Substitutions in a nanobody against a Lactobacillus DUF2255 family protein

The surface that the nanobody covered on this Lactobacillus DUF2255 family protein combined helices, a stretch of strand and nearby loops, mixing nonpolar and charged side chains. All structures and effects on binding described here were computed, not measured.

Target: MTEWTSEELKDFADVEALQNRPYEDDGKTFEQDIPTWTVPAGGKLYVRGAKGGDTKWVAFGTKNGGQVAVNGKKYEVDYELVTGPAEIEAVTAAFKNKYPAGPILTMMTGKVAESATVKLVKR

Starting nanobody: QVQLQESGGGLVQAGGSLRLSCAASGNTRWIVYMGWYRQAPGKEREFVAGILYETINYADSVKGRFTISRDNAKNTVYLQMNSLKPEDTAVYYCAAESLAGMRPYWGQGTQVTVSS

Each variant was built on and compared with the template, meaning the best design up to that point. Nanobody numbering runs sequentially along the chain and follows no antibody scheme.

Changing the binder's Tyr33 to Leu, in CDR1, was predicted to make binding far worse. The tyrosine had rested against target Pro103, and without it the complex could not be modelled reliably. Aromatic faces stack well on proline rings, which branched leucine probably could not reproduce.

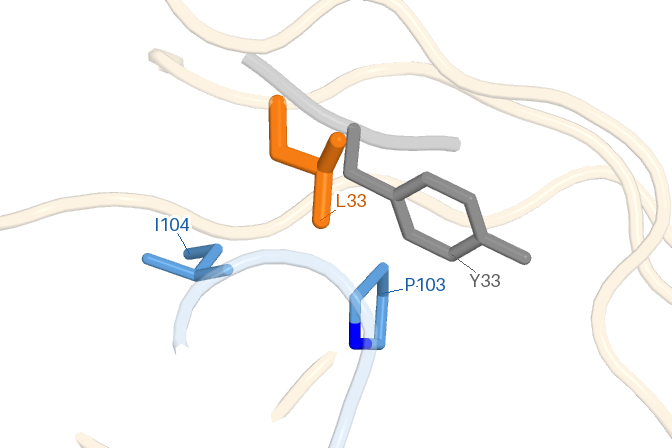
Tyr33 to Leu near target Pro103 and Ile104, with the old side chain gray, the new one orange and target residues blue. These views use one predicted model apiece and draw its polar contacts as dashes; the text counts only contacts that most of the models share.

Tyr53 to His, in CDR2, amounted to a large predicted setback. Tyrosine had lain against target Lys51 and Met107, whereas the histidine variant had no dependable placement. The smaller, more polar ring may have covered those long side chains poorly.

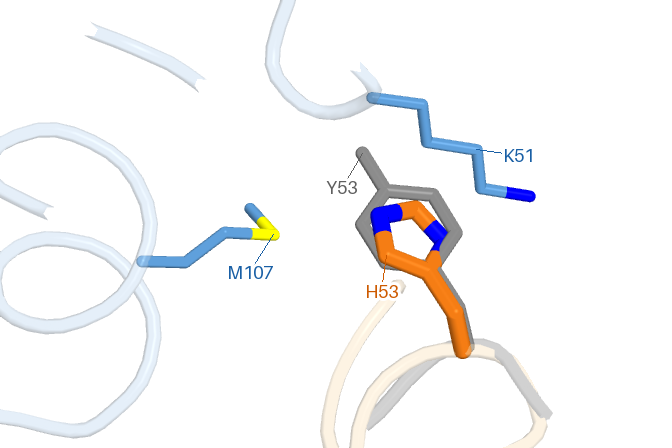
Tyr53 to His near target Lys51 and Met107.

With Trp30 to Phe and Tyr33 to Phe in CDR1, plus Ser98 to Thr in CDR3, modelled binding suffered severely. Trp30 had covered target Ile34 and Pro35, Tyr33 had met Pro103, and Ser98 had grazed Trp37 and Ile104. Although each substitution was conservative, the binder's position became uncertain, and their effects could not be separated.

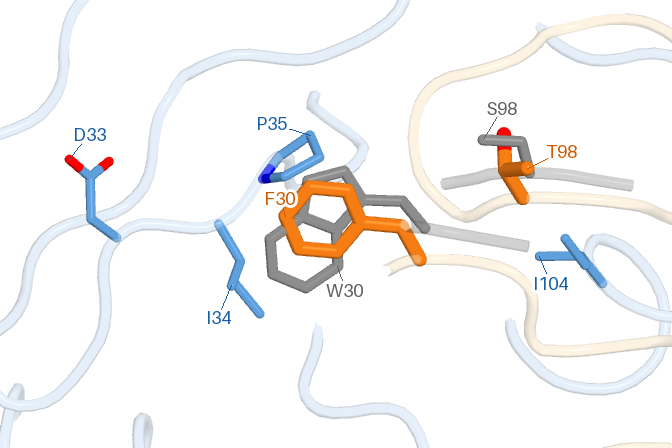
Trp30 to Phe and Ser98 to Thr near target Asp33, Ile34, Pro35 and Ile104.

After Leu99 to Trp, in CDR3, the modelled interface was plausibly more stable. Leucine had packed only against target Ile34. Tryptophan reached Trp37, Ala50, Ile104, Met107 and Met108, and its backbone hydrogen-bonded to Trp37. The broad indole appeared to fill a hydrophobic hollow that leucine had left open. This variant became the template.

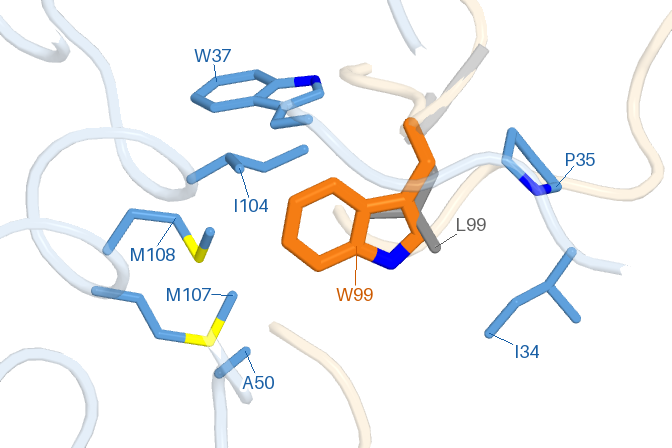
Leu99 to Trp among target Ile34, Pro35, Trp37, Ala50, Ile104, Met107 and Met108.

Given Met102 to Arg, in CDR3, the binder was expected to bind about equally well. In the template, methionine touched target Glu16 and Tyr99. Arginine kept the Glu16 contact and hydrogen-bonded to the backbone of Val15, but lost Tyr99 and brought its positive charge near Lys98. Gains and costs may have cancelled, and the template kept methionine.

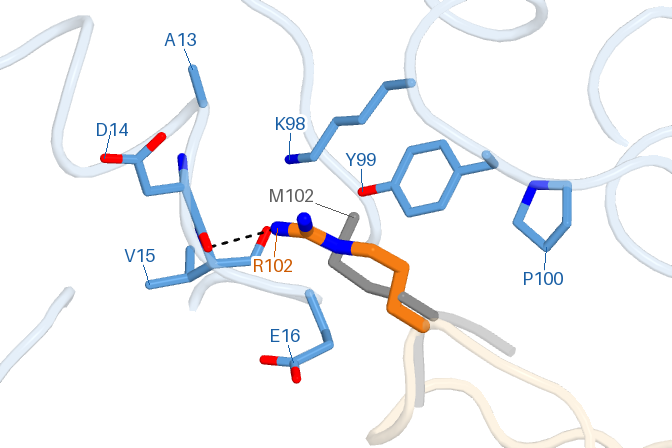
Met102 to Arg near target Ala13 through Glu16, Lys98, Tyr99 and Pro100.

Ala100 to Phe, also in CDR3, was predicted to leave the binder much less able to bind. Alanine had only brushed target Glu16, and the variant yielded no trustworthy complex. A lightly contacting residue need not have spare room around it, and the ring perhaps crowded the loop against the target.

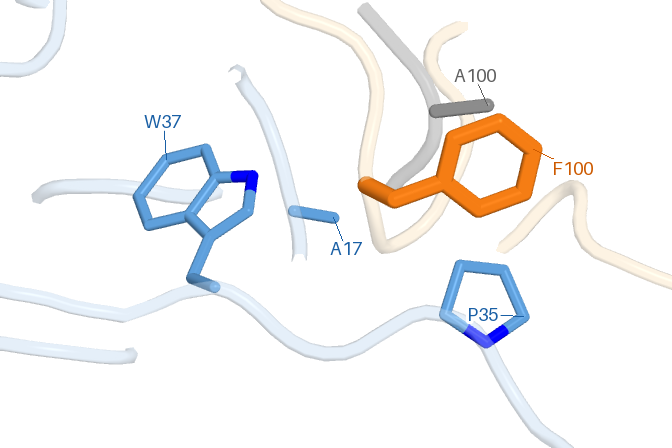
Ala100 to Phe near target Ala17, Pro35 and Trp37.

The computed result of Leu52 to Asn in CDR2, with Glu97 to Gln and Ser98 to Ala in CDR3, was a major setback. Leu52 had packed against target Pro103 and Met107. Glu97 had touched Pro103 and Ile104 and hydrogen-bonded to the Ile104 backbone, while Ser98 made little contact. No reliable arrangement remained. Losing nonpolar cover or weakening a hydrogen-bond acceptor could have contributed, but neither was isolated.

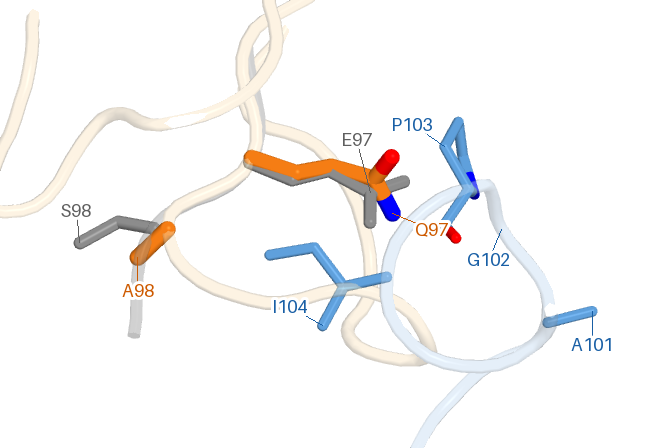
Glu97 to Gln and Ser98 to Ala, overlaid on the template's pose, near target Ala101 through Ile104.

When Val32 to Ser in CDR1, Leu52 to Arg in CDR2 and Gly101 to Pro in CDR3 were combined, predicted binding fell sharply. Val32 had contacted target Ile104, Leu52 had covered Pro103 and Met107, and Gly101 had skimmed Glu16 and Trp37. The variant could not be placed with confidence. Polar groups on a nonpolar patch and a stiffened loop were both possible causes.

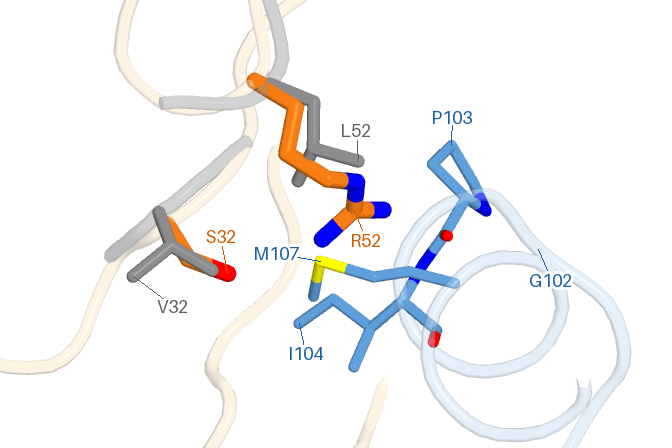
Leu52 to Arg and Val32 to Ser, overlaid on the template's pose, near target Gly102, Pro103, Ile104 and Met107.

Asn57 to Ser in CDR2, together with Gly101 to Ser and Met102 to Arg in CDR3, gave a modelled interface that was plausibly more stable. Position 57 made no lasting contact in either form, and Ser101, like glycine, only grazed target Glu16 and Trp37. Arg102 retained methionine's packing on Glu16 and Tyr99 and added Lys98, despite the like charge. Its side chain hydrogen-bonded to the backbones of Asp14 and Val15, and its own backbone to Glu16. Since arginine alone had been neutral, the gain apparently involved one or both serines, perhaps through loop shape. All three substitutions entered the template.

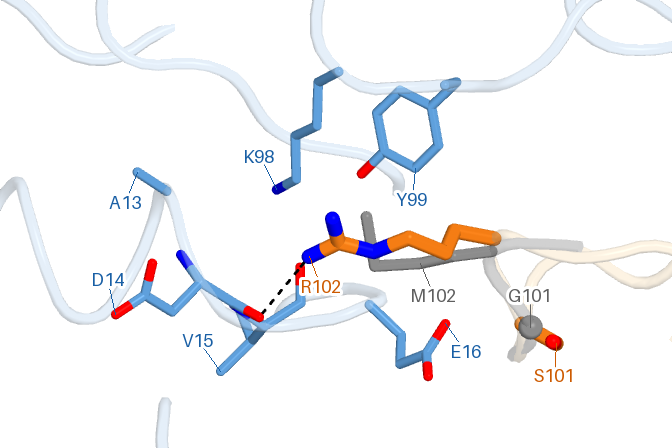
Met102 to Arg and Gly101 to Ser near target Ala13 through Glu16, Lys98 and Tyr99.

With the binder's Tyr33 changed to Val, binding was expected to be far worse. The ring that met target Pro103 was gone, and no dependable complex emerged. As with leucine, an aliphatic side chain seemed unable to stand in for tyrosine.

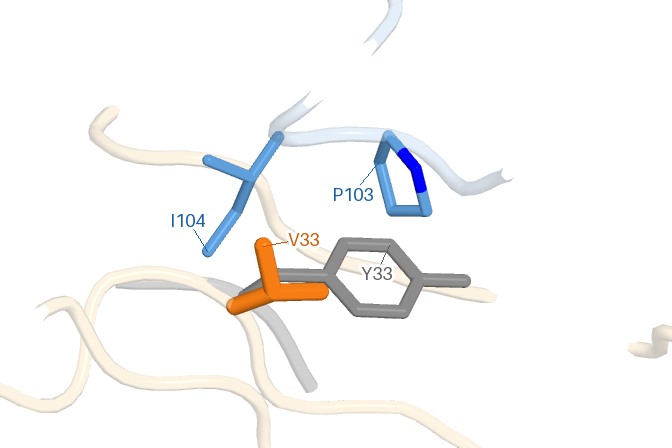
Tyr33 to Val near target Pro103 and Ile104.

Giving the binder Trp30 to Asp was predicted to weaken binding greatly. The indole had covered target Ile34 and Pro35, and the variant's placement was unreliable. A short, charged side chain offered little to that nonpolar stretch of strand and may also have been repelled by target Asp33.

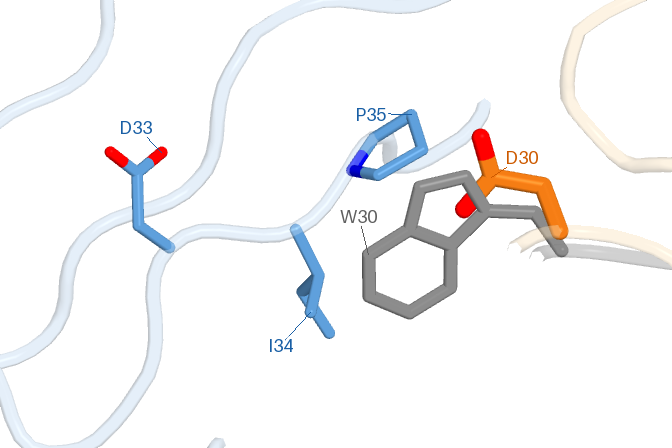
Trp30 to Asp near target Asp33, Ile34 and Pro35.

Ser101 to Pro came out as a large computed setback. Serine had made only light contact with target Glu16 and Trp37, yet the proline variant could not be positioned reliably. Proline restricts the backbone and lacks an amide hydrogen, so it may have disturbed a CDR3 shape open to both glycine and serine.

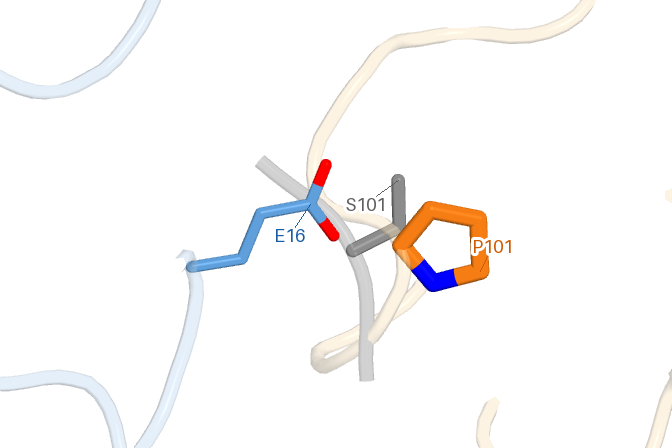
Ser101 to Pro near target Glu16.

Under Trp30 to Leu, Tyr53 to Asp and Arg102 to Met together, modelled binding deteriorated badly. These removed the rings lying on target Ile34, Pro35, Lys51 and Met107, along with arginine's hydrogen bonds to Asp14 and Val15, and left no credible complex. Methionine had been tolerated earlier, which made the lost aromatics the likelier causes, though this was not isolated.

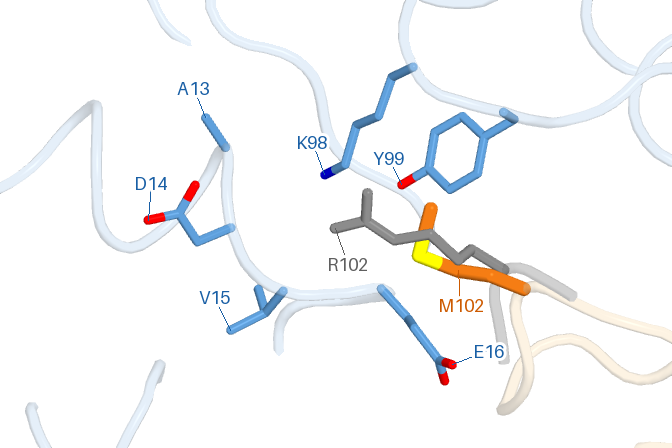
Arg102 to Met near target Ala13 through Glu16, Lys98 and Tyr99.

Following Ser98 to Ile, the predicted interface was plausibly far less stable. Serine had scarcely touched target Trp37 and Ile104, and the variant found no reliable placement. Those slight contacts did not explain the loss, although a bulky branched residue might have distorted CDR3.

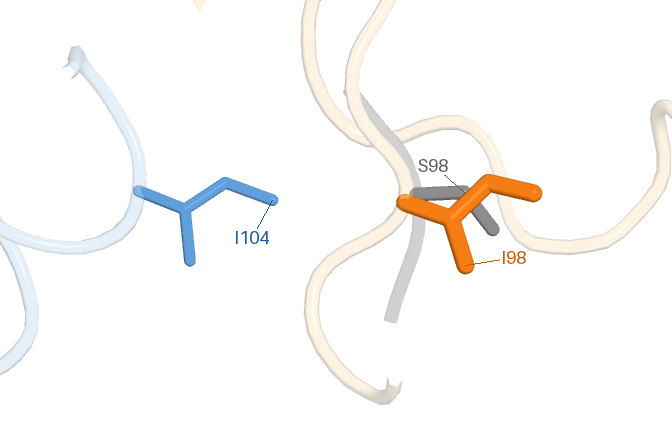
Ser98 to Ile, overlaid on the template's pose, near target Ile104.

With Trp99 returned to Leu, the binder was expected to bind worse. Leucine kept the backbone hydrogen bond to target Trp37 and touched Pro35, but gave up the packing against Trp37, Ala50, Ile104, Met107 and Met108. This suggested that the indole's packing was the source of its advantage, and tryptophan stayed.

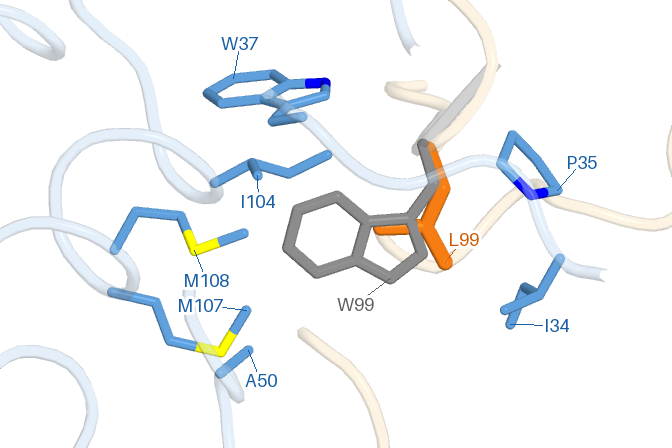
Trp99 to Leu among target Ile34, Pro35, Trp37, Ala50, Ile104, Met107 and Met108.

Changing the binder's Arg103 to Tyr, in CDR3, was predicted to make it bind better. Arginine had hardly reached target Pro100, whereas tyrosine packed against it, another pairing of an aromatic ring with proline that probably helped. The backbone hydrogen bond to target Trp37 also passed from Trp99 to Ser101, and Arg102 lost its bond to Val15. Tyr103 was carried into the template.

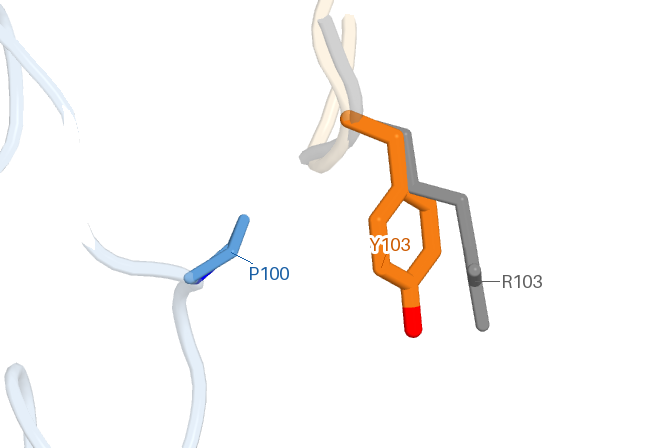
Arg103 to Tyr near target Pro100.

Tyr53 to Thr registered as a large predicted setback. Threonine still touched target Lys51 but lost Met107. In CDR3, Ser101 lost its hydrogen bonds to Glu16 and Trp37, while Trp99 regained one to Trp37. Arg102 recovered its bond to Val15 and traded packing on Glu16 for a salt bridge. These gains did not compensate, and, as with histidine, a smaller side chain seemed to cover the site inadequately.

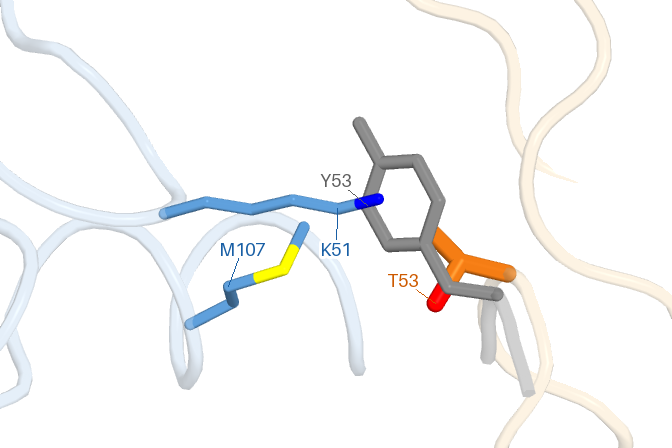
Tyr53 to Thr near target Lys51 and Met107.

The best design overall carried Asn57 to Ser, Leu99 to Trp, Gly101 to Ser, Met102 to Arg and Arg103 to Tyr. It had a confidently modelled interface and was predicted to bind far better than the starting nanobody.

Final nanobody: QVQLQESGGGLVQAGGSLRLSCAASGNTRWIVYMGWYRQAPGKEREFVAGILYETISYADSVKGRFTISRDNAKNTVYLQMNSLKPEDTAVYYCAAESWASRYPYWGQGTQVTVSS

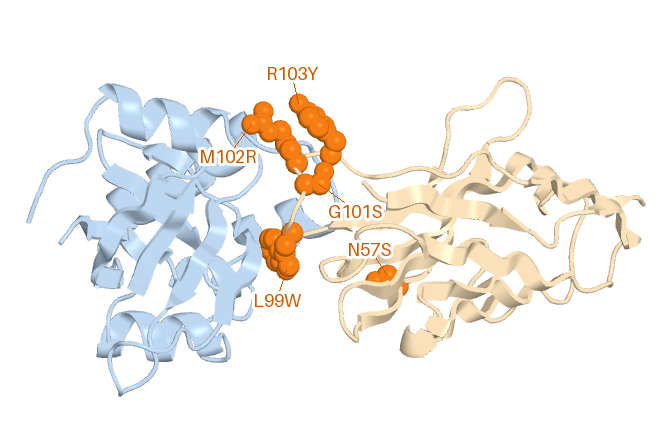
The final complex, with the target pale blue, the binder pale orange and the side chains that differ from the start as orange spheres.

The predictions favored aromatic cover of this target's nonpolar surface. They preferred binder Trp99 in the hollow beside target Trp37 and Met108, Trp30 over Ile34 and Pro35, Tyr53 across Lys51 and Met107, and Tyr33 and Tyr103 against Pro103 and Pro100, respectively. The binder's nonpolar Val32 and Leu52 and hydrogen-bonding Glu97 also met the helix at target Pro103 to Met107, though none was varied alone. At the polar edge around target Asp14 and Glu16, binder Ser101 and Arg102 supplied hydrogen bonds, but were favored only as a set with Ser57. The predictions argued against smaller or charged replacements for the contacting aromatics, bulk at binder positions 98 and 100, and proline at 101.